How does a small protein grip a surface made mostly of greasy helical side chains, which offer few hydrogen bonds to fix a partner's position? This site on a bacterial haloalkane dehalogenase poses that problem, with leucine, valine, isoleucine and methionine lying alongside a few polar and charged residues.

Target sequence: MTVAQRPGWVDDKLFPFESRFLDVDGNSVHYVDEGAGPTLLFLHGNPTWSFVYRDVIAALRNEFRCVAIDYPGFGLSAARSGYRFLPLEHARVTAAVIEALGLSGITLVVHDWGGPIGLAAAQQHPAAVDRLVVANTAAWPIDALRVQVMSHVVGGPIGRLLIRQLNLFVNAMIPAGHRLTKLSAEEMAHYRQALDSPARREGSAVFPREITGSRAFLADVEAGLPSLAALPALIIWGDGDIAFGDEELRRWESILADHQTVVVEGAGHFVQSDAPARFAAAIRDWYGS

Starting minibinder, 86 residues long: GRRGRGRTEDRINSPSGKAMRRFAEQIIELFKKTKGEDAKEFLKILVYVALINDDLFDDLLDVSKENAENENAKTLYLILKKLAEQ

A model of the two together, with the target as the first chain:
Amino acid sequence: MTVAQRPGWVDDKLFPFESRFLDVDGNSVHYVDEGAGPTLLFLHGNPTWSFVYRDVIAALRNEFRCVAIDYPGFGLSAARSGYRFLPLEHARVTAAVIEALGLSGITLVVHDWGGPIGLAAAQQHPAAVDRLVVANTAAWPIDALRVQVMSHVVGGPIGRLLIRQLNLFVNAMIPAGHRLTKLSAEEMAHYRQALDSPARREGSAVFPREITGSRAFLADVEAGLPSLAALPALIIWGDGDIAFGDEELRRWESILADHQTVVVEGAGHFVQSDAPARFAAAIRDWYGS
Amino acid sequence: GRRGRGRTEDRINSPSGKAMRRFAEQIIELFKKTKGEDAKEFLKILVYVALINDDLFDDLLDVSKENAENENAKTLYLILKKLAEQ
């Protein structure tokens, strides 16, 4: 058995956190656990890792306990043999981490695929989760043409080939999802190095296909949303996002009975790294209110 | 996003700009060898990613033009050229 270590390519200035590793069903799950106070649990989507939350964590760790995990096949995590990278499997790993770390009083912070994954895990641990922050995400099957086109085009056989062989999702989508800032070469390297081979990119290639392929999982998460609807919630939304737009934002507002909405004008899909100061301030201000 | 925005010399010569140009070149080299229905599907993906990433739009436009002797690259070039005029 190989003991997981933080690789030397991670820049301590950009990611000034202790890298920790937990064995979950043979997967080596990387996480950070920074600060003290009320717990925030940060969940990433495609094709990112806890790095996407780096500036938010750095801003909030003086007031909160900030925990972020990398799903198997992403960031610094390593998947066991036979892991299929399905959203349901990521949700099981997330639920297992909540249990293994004894997390409670959680404010769950979700983005992109982290939405359905995190909310599935919250439904398995309802006593552990007290509050929700949802950002540029959806937790239901989306029938909108733009999302269907994304899933069938990028998630089809050629799209998956380009993701595996040329790292299409990292190289095209991460820059496109930052509209207020431009990631430096060093920042982009943290996404490229985490996904530096075709084998490492399988999880990223699976996600676009699973927008339509995991319809049953998404429908189950949707059916469970009423159990979470009364939790205090913050909605943070980059309105420059072409993947998740006004329809998804309004639906969150209709579902989450006790919510505040912060629209980050001009921000792209990766709102937590495109406008991290606004993201962190929104959490701080809402939590204290 | 806006399509067909021009590029500055500083962006083109930056490490990020060179990486994007190299990525566009790798894409076009693979696209040139693709045939039949796979080429049609590949073309859809290229148009899609070009519409969402302005820098990649510009690099695919340039590289497809440079490779327009190949029928796949020529088709992509003409589509992106028309979109840039809008």

The structures here are computed rather than measured, and every effect on binding is likewise a judgment drawn from how a structure prediction model rates the interface. Each variant is made from the best design so far, the incumbent, and compared with it. Replacements are always in the binder, and residues numbered above 86 belong to the target.

Problem: Leu56, in the binder's fourth helix, only grazes target Ala172. What does L56E do?

Solution: It is predicted to be severely damaging. Glu56 brushes Asn171, and binder Val49 loses Leu168, although Ile27 gains Leu162 and Ile52 gains Ala176. A carboxylate with no charged partner is probably costly so close to a nonpolar interface. The starting design remains the incumbent.

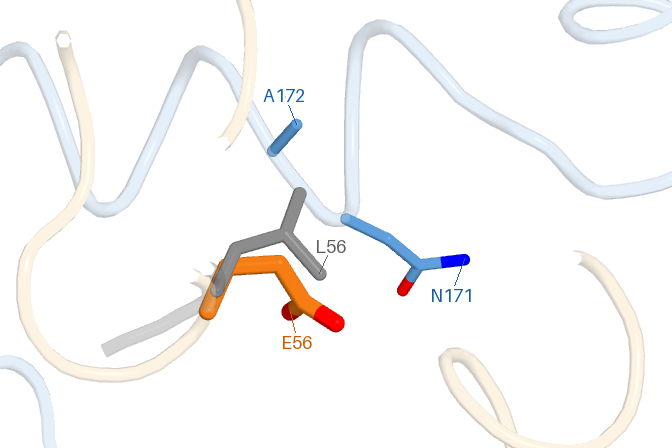
L56E beside target Asn171 and Ala172, with the old side chain gray, the new one orange and target residues blue. Throughout, dashed lines are the polar contacts of just the one model drawn; the text counts only contacts that most of the models share.

Problem: Phe23, in the binder's second helix, rests against target Leu166, Leu168 and Asn171, while Phe42, in the third, covers Ile158 and Leu162. How does F23L+F42G fare?

Solution: The pair is predicted to be highly damaging and is dropped. The binder cannot be placed reliably on the target. Removing both rings plausibly takes away too much nonpolar surface, and glycine may loosen the helix, but this variant cannot divide the blame.

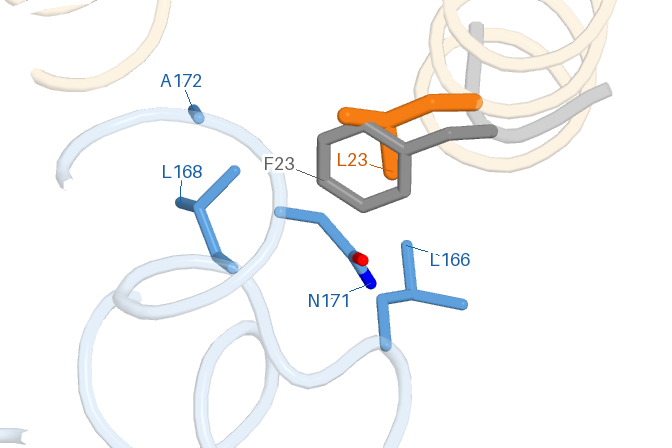
F23L with target Leu166, Leu168, Asn171 and Ala172.

Problem: Binder Ile45, in the third helix, sits among target Val153, Ile158 and Leu162. What follows from I45Q?

Solution: A strongly damaging effect is predicted, so isoleucine stays. Gln45 hydrogen-bonds to the backbone of Val153 and Gly159 and still meets Val153 and Ile158, but leaves Leu162. Binder Asp38 loses Ile158, and Tyr48 trades Met173 for Val153. The new bonds apparently do not repay the cost of drawing an amide out of water into greasy surroundings.

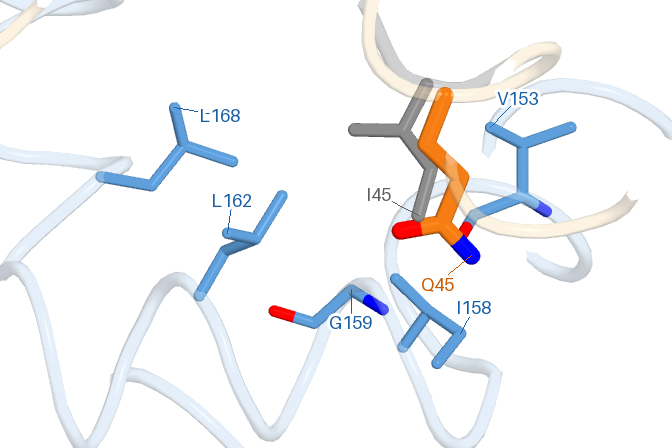
I45Q amid target Val153, Ile158, Gly159 and Leu162.

Problem: From the second helix, binder Leu30 makes faint contact with target Leu162 and Leu166. What is the effect of L30W?

Solution: This replacement is predicted to be advantageous, and the variant becomes the incumbent. Trp30 lies against Leu161, Gln165 and Leu166, while binder Leu56 settles onto Ala172. The broad indole ring likely covers surface that leucine can hardly reach.

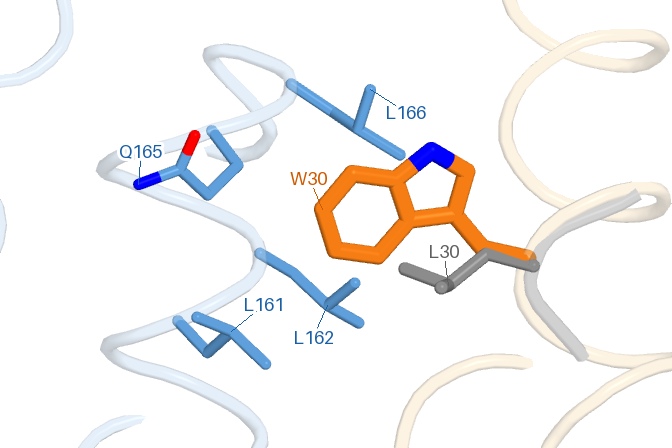
L30W with target Leu161, Leu162, Gln165 and Leu166.

Problem: With Trp30 in place, binder Phe23 still meets target Leu166, Leu168 and Asn171. What does F23L do alone?

Solution: It is predicted to be severely damaging, and Phe23 is kept. Leu23 holds only Leu166, and the binder shifts, parting Ile27 from Leu166 and Val49 from Ala172 and breaking the salt bridge from Asp55 to target Lys182. The phenyl ring seems to seat the whole binder in a way the smaller leucine cannot.

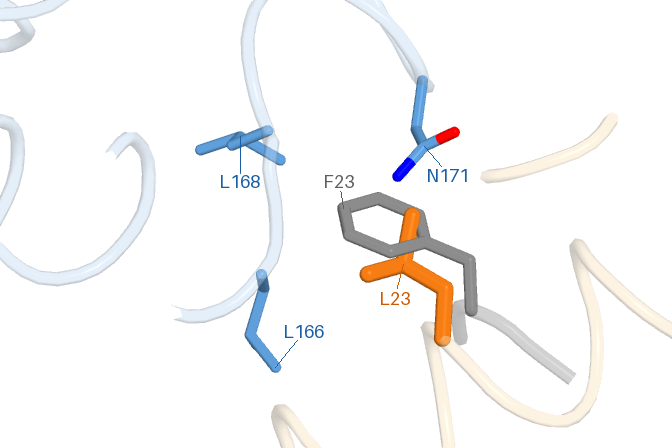
F23L beside target Leu166, Leu168 and Asn171.

Problem: Binder Pro15, early in the second helix, just reaches target Ala185. How does P15V compare?

Solution: Valine is predicted to be tolerated, with no real change. Val15 makes fuller contact with Ala185, but so small a patch at the rim probably adds little. The incumbent keeps its proline.

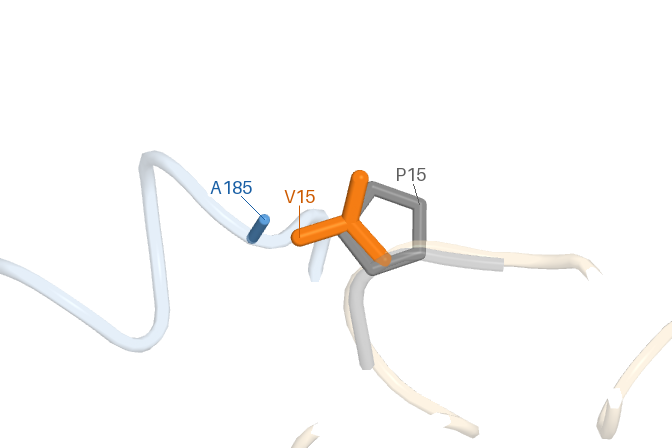
P15V next to target Ala185.

Problem: Asn53, in a binder loop, hydrogen-bonds to the backbone of target Ala172 and leans on Ala176. What happens with N53M?

Solution: The change is predicted to be highly damaging and is not kept. No dependable bound arrangement emerges. Methionine cannot donate the amide's hydrogen bond, which may be what pins this loop to the target.

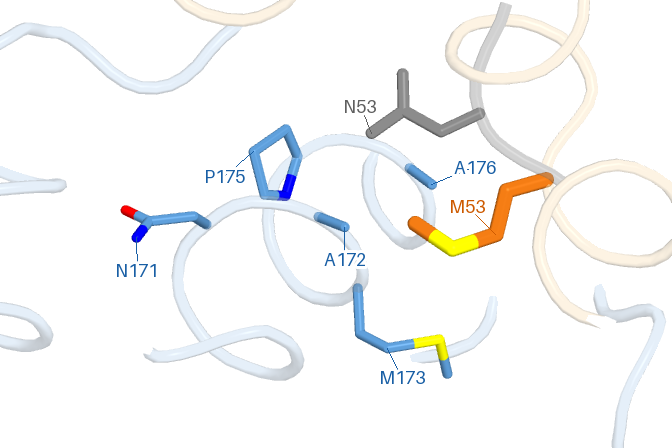
N53M with target Asn171, Ala172, Met173, Pro175 and Ala176.

Problem: At opposite ends of the binder's third helix, Asp38 contacts target Ile158, and Ile52 contacts Met173 and Ile242. What comes of D38T+I52W?

Solution: Together they are predicted to be damaging, and the incumbent stands. Thr38 only skims Ile158, while Trp52 keeps both of isoleucine's partners. Binder Ile27, Tyr48 and Val49 lose Leu166, Met173 and Ala172, respectively. The bulky indole may prop the surfaces apart, though this variant cannot separate the two replacements.

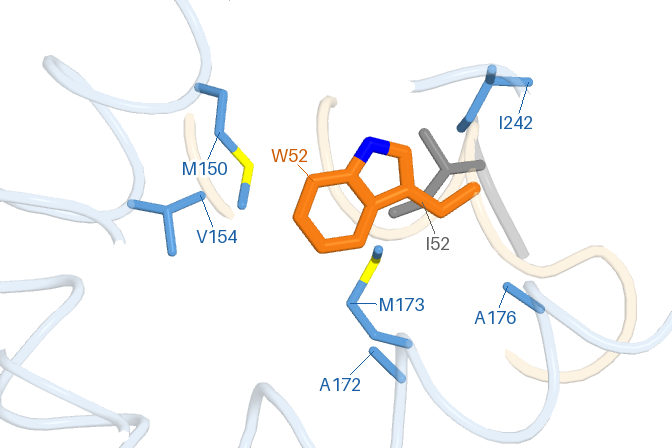
I52W among target residues including Met173 and Ile242.

Problem: Binder Phe23 sits against target Leu166, Leu168 and Asn171, and Tyr48, in the third helix, against Met150, Val154 and Met173. Where does F23W+Y48R lead?

Solution: The combination is predicted to be severely damaging and is set aside. The binder's position becomes too uncertain to assign contacts. Tryptophan may be too large for the phenyl ring's place, arginine may bring charge into an oily patch, or both.

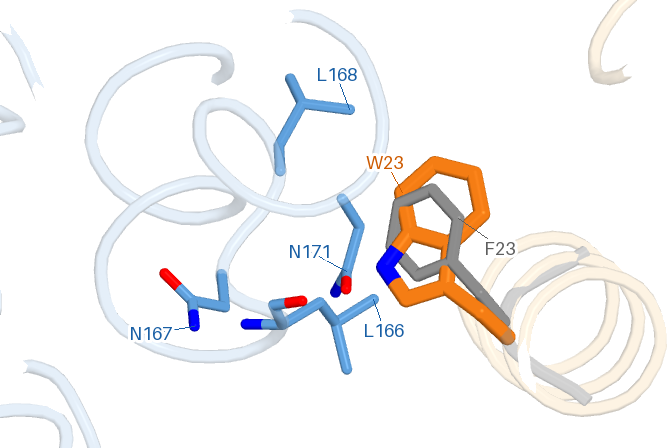
F23W, with the variant laid onto the earlier design's pose, near target Leu166, Asn167, Leu168 and Asn171.

Problem: Binder Ile27, in the second helix, lies against target Leu166. What does the isomer swap I27L bring?

Solution: Leucine is predicted to be advantageous and joins Trp30 in the incumbent. Leu27 touches Leu162, Leu166 and Leu168 only lightly, so the contacts do not explain the gain. Leucine's greater preference for helices may contribute.

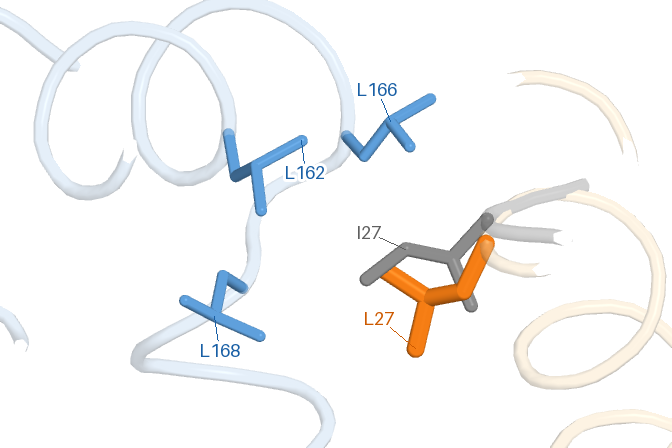
I27L with target Leu162, Leu166 and Leu168.

Problem: Binder Phe23 contacts target Leu166, Leu168 and Asn171, while Asp55, in the fourth helix, forms a salt bridge with Lys182. What results from F23M+D55Y?

Solution: A highly damaging effect is predicted, and neither replacement is retained. No trustworthy placement of the binder is found. Losing the rigid ring or losing the charge pair could each be responsible.

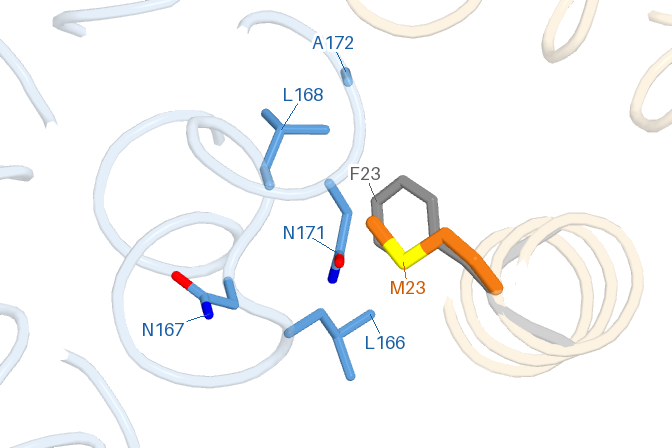
F23M, with the variant superimposed on the earlier design's pose, near target Leu166, Leu168 and Asn171.

Problem: The amide of binder Asn53 bonds to the backbone of target Ala172, and the residue also touches Ala176. How does N53V fare?

Solution: Valine is predicted to be damaging, so asparagine remains. Val53 nestles against both alanines but makes no hydrogen bond. Since methionine also lacks a donor, the likely lesson is that nonpolar contact cannot stand in for this bond.

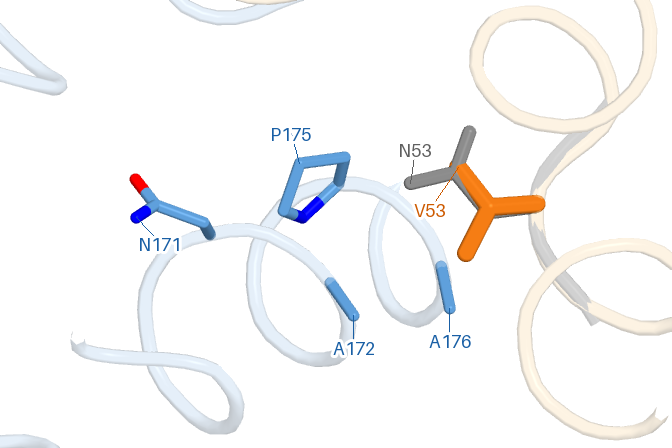
N53V beside target Asn171, Ala172, Pro175 and Ala176.

Problem: Binder Gln26, in the second helix, leans on target Leu166. What does Q26M do?

Solution: This replacement is predicted to be damaging, and glutamine stays. Met26 meets the same leucine, so the contacts offer no explanation.

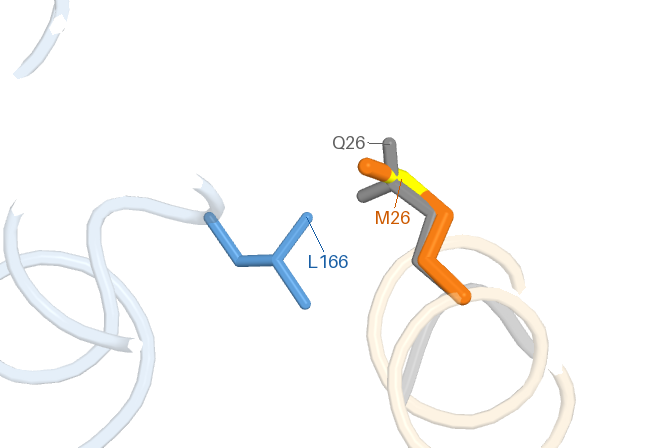
Q26M next to target Leu166.

Problem: In the incumbent, binder Tyr48 spreads over target Val149, Met150, Val154 and Met173. What follows from Y48L?

Solution: Leucine is predicted to be tolerated, but with no gain the incumbent keeps tyrosine. Leu48 gives up those partners for Val153, which binder Lys44 now also reaches. The new contacts may offset the lost ones.

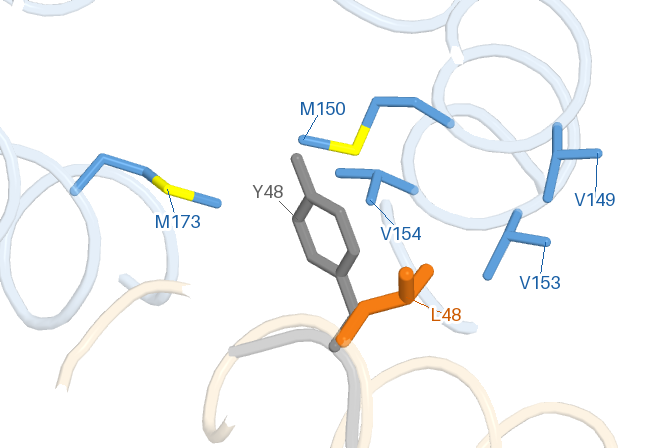
Y48L among target Val149, Met150, Val153, Val154 and Met173.

Problem: The ring of binder Phe42 covers target Ile158 and Leu162. How does F42M compare?

Solution: The swap is predicted to be neutral, leaving the incumbent unchanged. Met42 keeps both partners, which suggests that a flexible nonpolar chain can do the ring's job here.

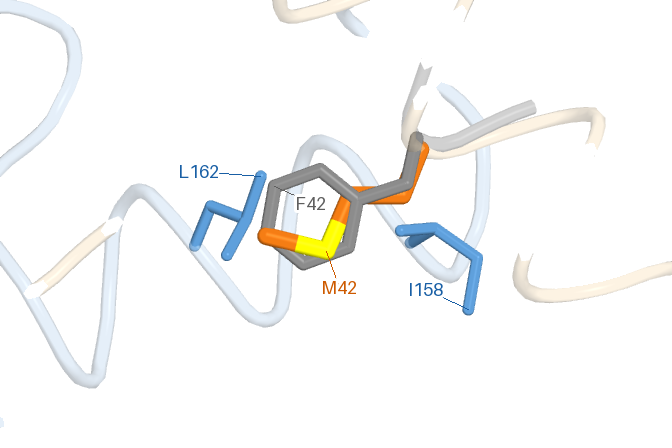
F42M with target Ile158 and Leu162.

Problem: Binder Ser16, in the second helix, skims target Leu183, Ser184 and Ala185, while Ile45 contacts Val153, Ile158, Gly159 and Leu162. What comes of S16E+I45V?

Solution: The pair is predicted to be advantageous, and both replacements enter the incumbent. Glu16 lies against Met188 and forms a salt bridge with Arg192, while Val45 retains Val153 and Leu162. Binder Leu27 closes onto Leu162, although Arg11 comes near target Lys182, another positive charge. The salt bridge is a plausible source of the gain, but the smaller valine may also let the helices settle, and neither is tested alone.

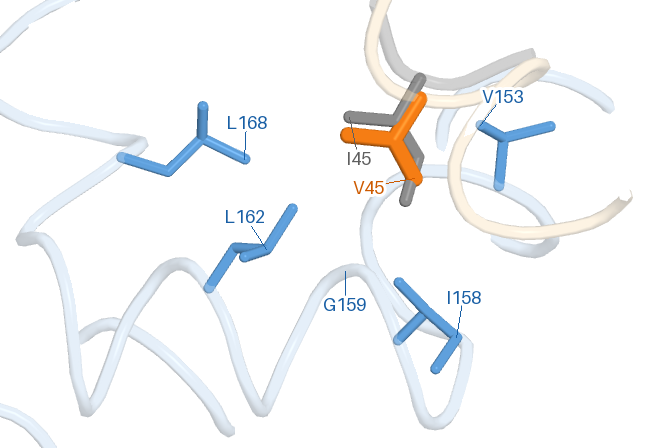
I45V amid target Val153, Ile158, Gly159 and Leu162.

Problem: With Val45 now nearby, binder Phe42 still rests on target Ile158 and Leu162. What is the effect of F42L?

Solution: It is predicted to be tolerated without improving matters, so Phe42 stays. Leu42 holds both partners, and binder Glu16 picks up Ala185. As with methionine, nonpolar bulk seems to matter more here than aromaticity.

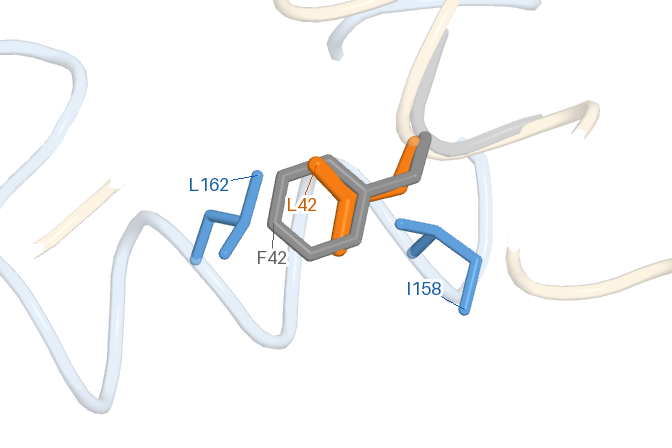
F42L beside target Ile158 and Leu162.

The best design overall carries S16E+I27L+L30W+I45V. Together these replacements are predicted to be strongly advantageous relative to the start, and the interface is modelled with confidence.

Final sequence: GRRGRGRTEDRINSPEGKAMRRFAEQLIEWFKKTKGEDAKEFLKVLVYVALINDDLFDDLLDVSKENAENENAKTLYLILKKLAEQ

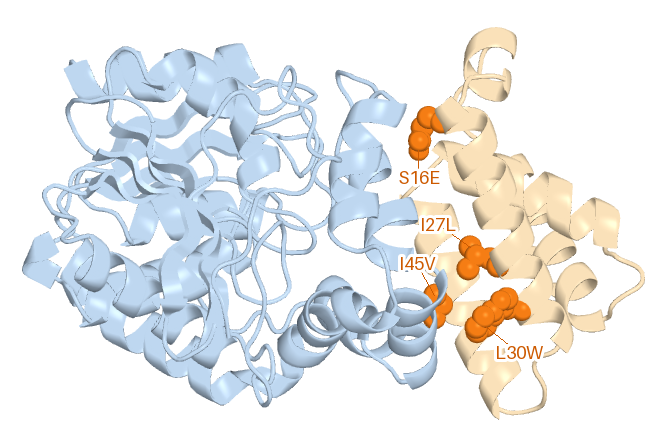
The whole final complex, with the target pale blue, the binder pale orange and the side chains that differ from the start as orange spheres.

What, then, does this target want from a binder? The predictions favor two helices presenting a fitted nonpolar face. On the binder's second helix, that means phenylalanine at 23 against target Leu166, Leu168 and Asn171, leucine at 27, and a broad tryptophan at 30 reaching Leu161 and Gln165. On the third, it means a branched nonpolar residue at 45 against Val153 and Leu162, with Val49 and Ile52 continuing the strip. There is more freedom at 42, which accepts phenylalanine, methionine or leucine, and at 48, which accepts tyrosine or leucine.

Around that face, the predictions favor polar groups with specific partners: Asn53 bonded to the backbone of target Ala172, Asp55 paired with Lys182 and Glu16 with Arg192, though neither salt bridge is tested in isolation. They count against leucine at 23, glutamine at 45, an unpaired acid at 56, and nonpolar substitutes such as methionine at 26 or methionine and valine at 53. Tryptophan or methionine at 23, glycine at 42, arginine at 48 and tryptophan at 52 also call for caution, but each appears only as half of a pair predicted to be damaging.